# Tuning a helical minibinder against an archaeal serine-tRNA ligase

The starting design was an 81-residue minibinder that lay against a mostly helical surface of an archaeal serine-tRNA ligase, chiefly through its first two helices. All structures and binding effects described here were computed, and none was observed in an experiment.

Target sequence: MYDSIEEIDEQLEKLRKRKEKAKDLIDMNTYGGLVRGSVQRAGIKEKENELLRRREQLLKRGKTSQHGPYFEQAGKALDDLAAVLAHDHPEEEKRIRAMIKELKEVRSELD

Starting binder: SSNKSEIISLLVDLLGELNIEQLLINVFKLSKFMEALVDGDFDDDEIQEILQEVLDDLEEYNDDNDRVIELIEQLKEAISQ

The two are predicted to dock like this:
């Protein structure tokens, strides 16, 4: 189902939940759990990348309509990135957090 | 590695130059790439291929924006070695 941004975002959310389950298998720290969890994680990563490619194609071809989940996913990605950068790259963290603030301001203006 | 900090800085520069539509399209993929780079799992060929696809698309879309084009060229060079 690749006909709309909303449908793709629904599939991405399902994959996020499956990622959590694959992590649970890996966290069992058993041979079977590590093997199954790692295989599931790799398959999820491939499907996630394909969905993101399709999402990009739809956005390039059509006018973007505003969707709260879309802004939330972008904001979350930037927030996760800021946290990853905080220890070794604090100047880049600050720049990312400024982008998050700008993103929130733009979203609030697009009611 | 010594190239890692350069790639990170260039990616943040590039994110800052994107208009809001391009940011919304690309930030998730670029964030995943940067997380892999920071975590030391960057050697995945699929992750690097996806980044190259993003950079190629941004280059085409922004062919009249000299700063974006320069950043993309610098990124492609840094990534290739």
């Amino acid at each position: 189902m690749y006909d709309s941004i909303e449908e793709i975002d629904e599939q991405l959310e399902k994959l996020r939940k499956r990622k959590e389950k694959a992590k649970d298998l890996i966290d069992m720290n058993t041979y079977g759990g590590l093997v199954r969890g790692s295989v599931q994680r790799a398959g999820i990563k491939e499907k996630e990348n394909e969905l993101l490619r399709r999402r990009e194609q739809l956005l390039k071809r059509g006018k973007t309509s505003q969707h709260g989940p879309y802004f939330e996913q972008a904001g979350k990605a930037l927030d996760d990135l800021a946290a990853v950068l905080a220890h070794d790259h604090p100047e880049e963290e600050k720049r990312i957090r400024a982008m998050i603030k700008e993103l929130k301001e733009v979203r609030s203006e697009l009611d | 590695s010594s190239n890692k900090s350069e790639i990170i800085s260039l990616l943040v520069d590039l994110l800052g130059e994107l208009n809001i539509e391009q940011l919304l399209i690309n930030v998730f993929k670029l964030s995943k790439f940067m997380e892999a780079l920071v975590d030391g799992d960057f050697d995945d060929d699929e992750i690097q291929e996806i980044l190259q696809e993003v950079l190629d698309d941004l280059e085409e879309y922004n062919d009249d924006n000299d700063r974006v084009i320069e950043l993309i060229e610098q990124l492609k060079e840094a990534i290739s070695q």

On binder helix 1, I8 rested against target L85 and H89, V12 against target E92, R95 and I96, and L15 against target M99. Binder S9 hydrogen-bonded to target E92, and binder D13 formed a salt bridge with target R95.

On helix 2, binder I20, L24, V27, M34 and V38 followed a largely nonpolar strip made of target L103, Y70, F71, A74, L78, L81 and V84. Binder I25, F28, K29 and K32, along with the following loop and helix 3, reached a more polar region running from target K45 to K60.

## Helix 1 and the patch from target L85 to M99

The first step, V12H, was predicted to weaken binding greatly. The valine had nestled among target E92, R95 and I96, whereas the histidine variant could not be placed reliably on the target. Glutamate and arginine have hydrocarbon stems that can line a site for a small nonpolar group, so a larger, polar ring may have fitted poorly despite the charges nearby. The starting design was retained.

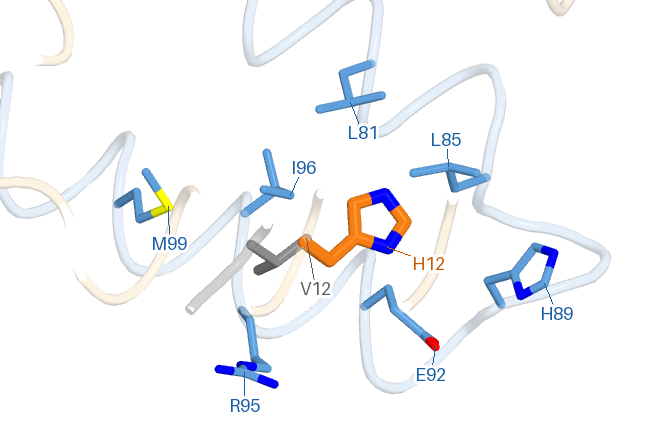
V12H is shown with the old side chain in gray, the new one in orange and target residues, including E92, R95 and I96, in blue. Only one of the repeated predictions is pictured each time, with dashes for its possible hydrogen bonds; some don't hold up in repeat predictions, and the text doesn't count them.

With I8Y, the design was expected to be a weaker binder, and the change was dropped. Isoleucine had leaned on target L85 and the loop residue H89. No trustworthy arrangement emerged with tyrosine, so it is only an inference that its long, rigid ring did not suit this spot.

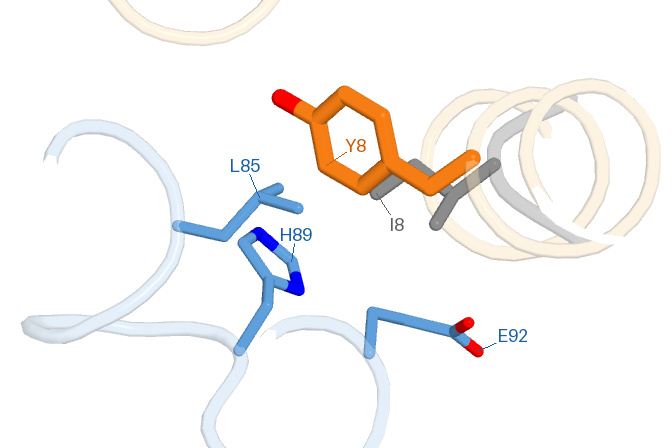
I8Y is shown beside target L85, H89 and E92.

V12Y was expected to reduce affinity sharply, so valine stayed. In place of the defined packing on target E92, R95 and I96, there was again no dependable binding geometry. Histidine and tyrosine both put a ring with a polar group where a compact aliphatic side chain had been, which suggests limited room, a cost for burying polar atoms, or both.

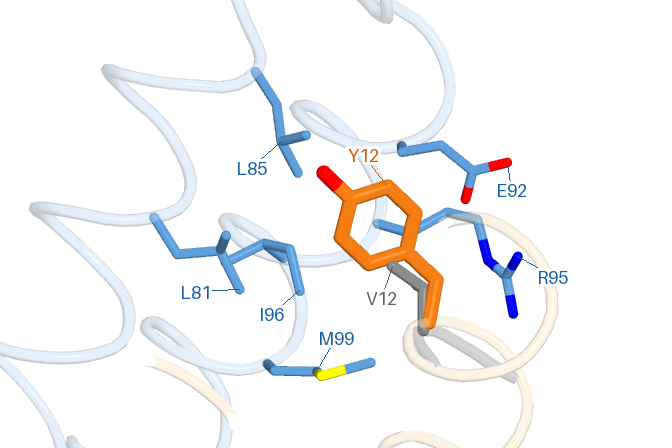
V12Y is laid onto the earlier design's pose, near target E92, R95, I96 and M99.

One turn along the helix, L15H was predicted to weaken binding severely and was discarded. Leucine had lain against target M99, a natural pairing of nonpolar side chains. The position of the histidine variant was uncertain, but covering its ring nitrogens without hydrogen-bond partners would plausibly be costly.

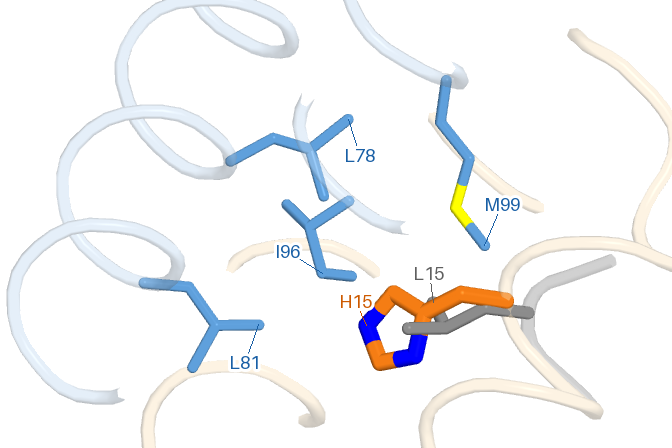
L15H is shown among target L78, L81, I96 and M99.

## Helix 2, from binder position 21 to 28

F28S gave what was expected to be a much weaker binder and was not kept. The phenylalanine had covered target L52, and with serine the complex had no convincing arrangement. A small hydroxyl-bearing side chain probably left too little nonpolar surface here.

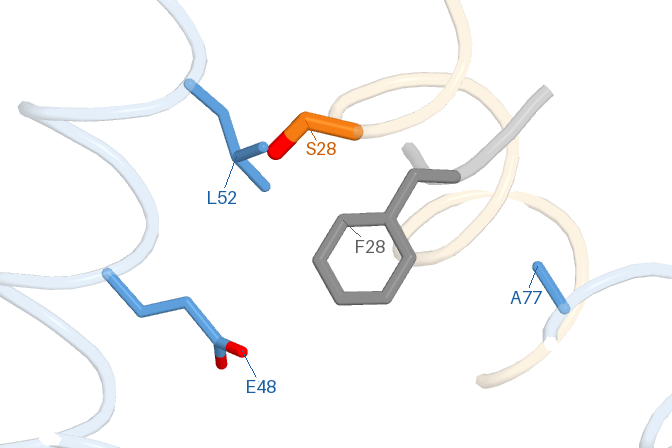
F28S is laid onto the earlier design's pose, with target E48, L52 and A77.

E21D was predicted to leave binding about the same. Glutamate had only grazed target L59 and T64, and the shorter aspartate made no consistent contact. Elsewhere, binder V27 picked up target A77 while binder K29 lost its packing on target L52. Keeping the charge at a peripheral position apparently mattered little, and the change was not carried forward.

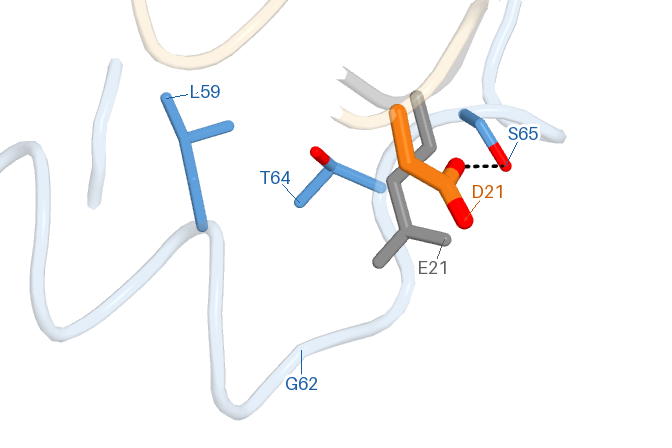
E21D is shown near target L59, G62, T64 and S65.

Expected affinity also hardly moved with V27I. Valine had touched target A74 and L78, while isoleucine touched A77 and L78, and binder K32 gained a hydrogen bond to target N49. The site seemed to accept an extra carbon on a similarly branched side chain without rewarding it. The starting sequence remained the best design so far.

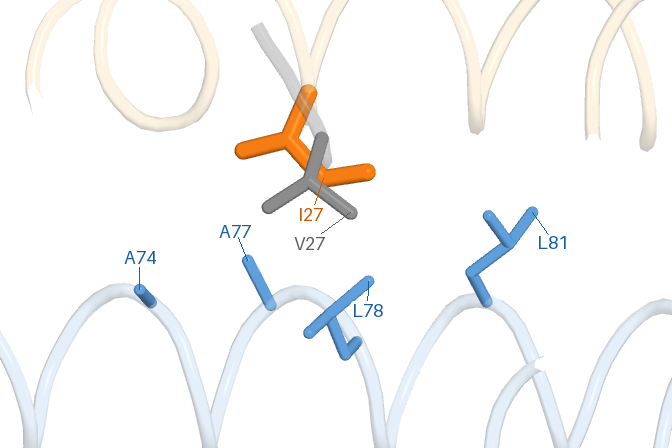
V27I is shown against target A74, A77, L78 and L81.

F28V was predicted to strengthen binding, and it became the best design so far. Where phenylalanine had met target L52, valine packed against target R55. Read alongside the serine result, this suggests that the position needed nonpolar character but no aromatic ring, and that a compact side chain fitted more comfortably.

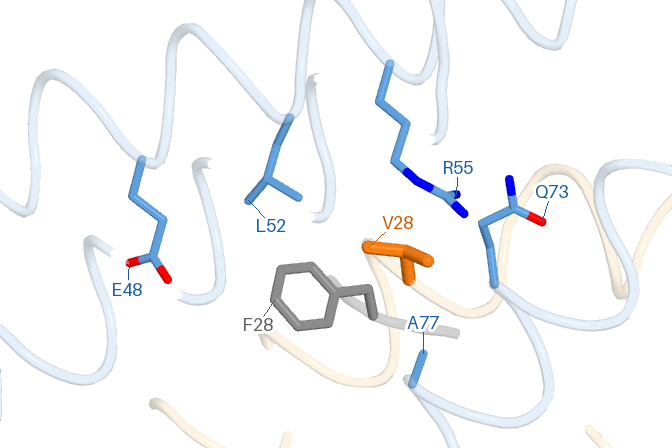
F28V is shown with target E48, L52, R55, Q73 and A77.

Added to F28V, V27M was expected to reduce affinity and was set aside. Methionine reached the same target residues as valine, A74 and L78, but the binder shifted. Binder E21 and V28 gained packing on target L59 and Q73, respectively, while binder S31 left target L81. The salt bridges from binder K32 to target E48 and from binder D41 to target R41 disappeared, and binder E35 approached the like-charged target D80. Unlike valine or isoleucine, the longer methionine may have fitted only by displacing the helix.

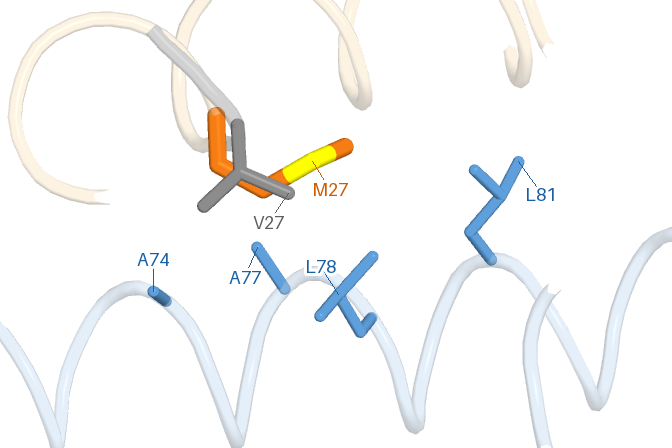
V27M is shown with the old binder laid onto the new pose, beside target A74, A77, L78 and L81.

With I25M, the design was expected to be a stronger binder, making I25M/F28V the best design so far. Isoleucine had only brushed target L59, and methionine had no persistent partner. The binder moved, bringing its V28 onto target Q73 and losing the salt bridges from its K29, K32 and D41 to target E56, E48 and R41. These contacts do not readily explain the gain, although they suggest that those salt bridges were dispensable.

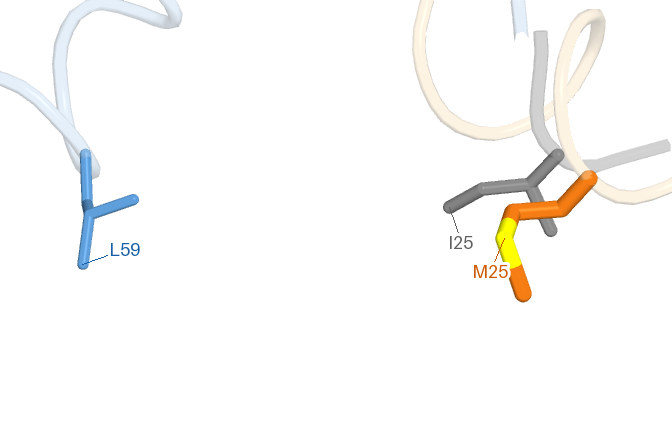
I25M is shown with target L59.

The next step, L24V, was predicted to weaken binding substantially, and leucine was kept. Valine still met target Y70 and F71, as leucine had, but the binder changed position and its S31 came away from target A77. A shorter side chain may have reached the aromatic pair only at the expense of the fit farther along the helix.

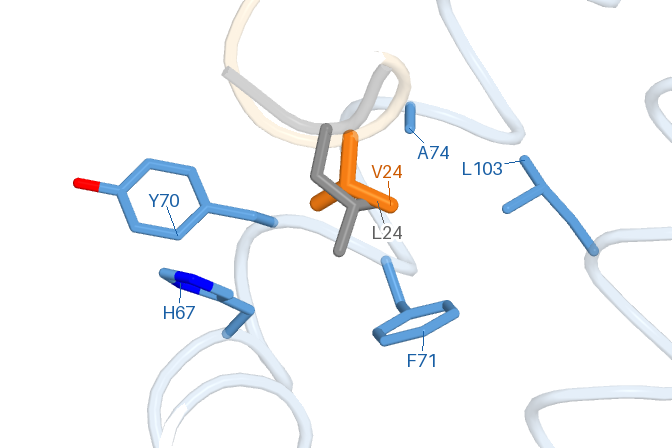
L24V is shown among target H67, Y70, F71, A74 and L103.

## Around target E92 and the aromatic pair

S9R left predicted binding essentially unchanged and was not adopted. By this stage serine only skimmed target E92 and R95, and arginine did no more, although the binder shifted. No salt bridge to target E92 appeared, perhaps because the side chain was largely exposed to solvent and also lay near the positive target R95.

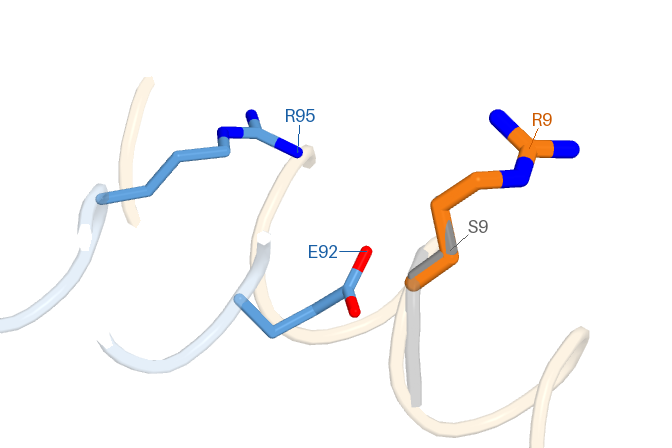
S9R is shown with the old binder laid onto the new pose, next to target E92 and R95.

L24M was expected to reduce affinity by a large margin and was rejected. Leucine's contact with target Y70 and F71 gave way to methionine's with F71 and A74. The binder moved, and its S31 again lost target A77. Since valine and methionine are both nonpolar, leucine's particular length and branching probably mattered beyond simple hydrophobicity.

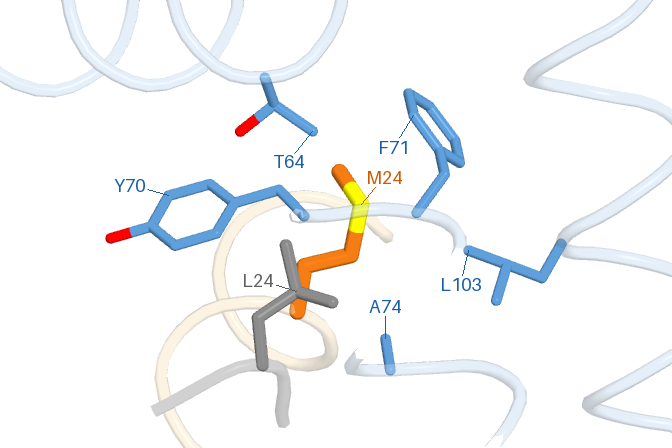
L24M is shown with target T64, Y70, F71, A74 and L103.

A far weaker binder was expected from I8R, so isoleucine stayed. It had been packing on target L85, H89 and E92. Arginine kept the latter two, adding a hydrogen bond to H89 and a salt bridge with E92, but gave up L85. Binder V12 also lost target I96, binder I20 lost target F71, and binder E35 came close to the negative target D80. The new polar bonds apparently could not repay the lost nonpolar packing, and as with tyrosine, the larger side chain may have been hard to accommodate.

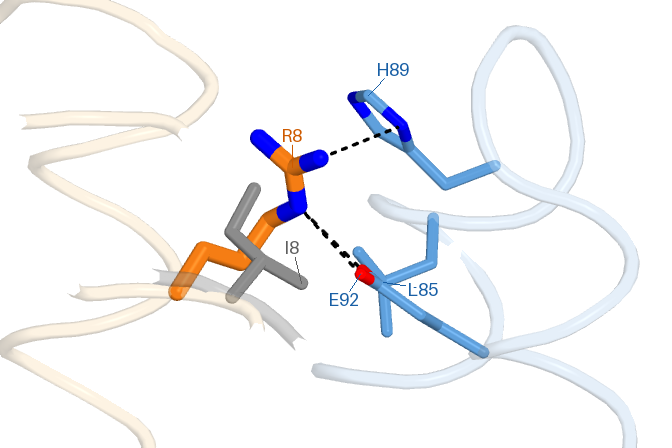
I8R is shown beside target L85, H89 and E92.

## Helix 2 along the strip from target Y70 to V84

E35I was expected to enhance affinity, and I25M/F28V/E35I became the best design so far. Glutamate had packed only on target V84, whereas isoleucine spread across target D80, L81 and V84. The change probably helped by extending the nonpolar face of helix 2. It also removed a negative charge that had approached target D80 in other variants, though this step could not separate the two effects.

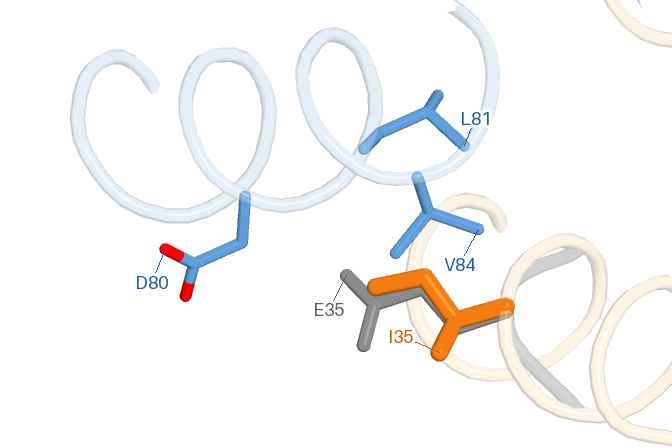
E35I is shown with the old binder laid onto the new pose, against target D80, L81 and V84.

On that background, L24P was predicted to weaken binding and was left out. Proline held on to target Y70 but lost leucine's contact with target F71. As the binder shifted, its I20 and V28 gained target A74 and its E21 gained target F71, while its S31 lost target L81. Like the other replacements here, proline presumably could not reproduce leucine's fit, and it may also have strained the helical backbone.

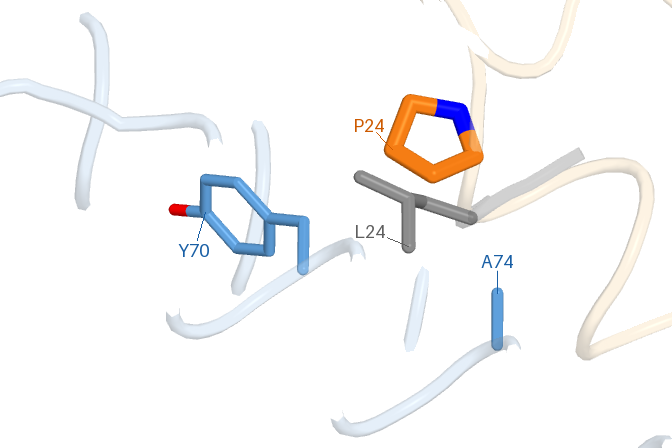
L24P is shown with the old binder laid onto the new pose, near target Y70 and A74.

## The interface as a whole

The best design overall was I25M/F28V/E35I. It was expected to be a much stronger binder than the starting design, and its interface was predicted with confidence.

Final binder: SSNKSEIISLLVDLLGELNIEQLLMNVVKLSKFMIALVDGDFDDDEIQEILQEVLDDLEEYNDDNDRVIELIEQLKEAISQ

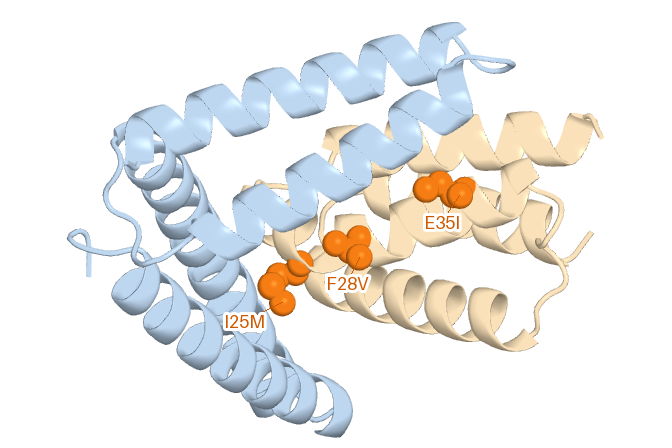
The final complex is shown with the target in pale blue, the binder in pale orange and the I25M/F28V/E35I side chains as orange spheres.

The predictions favored a well-fitted aliphatic surface spread over two binder helices. On helix 1, that meant isoleucine at position 8 against target L85, H89 and E92, valine at 12 against target E92, R95 and I96, and leucine at 15 against target M99. Binder D13 kept its salt bridge with target R95, but its contribution was never tested.

On helix 2, they favored leucine at 24 against target Y70 and F71, valine or isoleucine at 27 against target L78, a compact nonpolar residue at 28 beside target Q73, and isoleucine over glutamate at 35 against target D80, L81 and V84. Methionine was preferred at 25 for reasons the contacts left unclear. Binder I20, S31, M34 and V38 completed the modelled surface and were not varied.

The predictions argued against the rings tried at binder positions 8, 12 and 15, arginine at 8, methionine at 27, serine at 28, and every replacement tried for binder L24. Polar swaps at the peripheral positions 9 and 21 made little difference. For this target, predicted binding appeared to depend more on nonpolar side chains of suitable size and shape than on added salt bridges.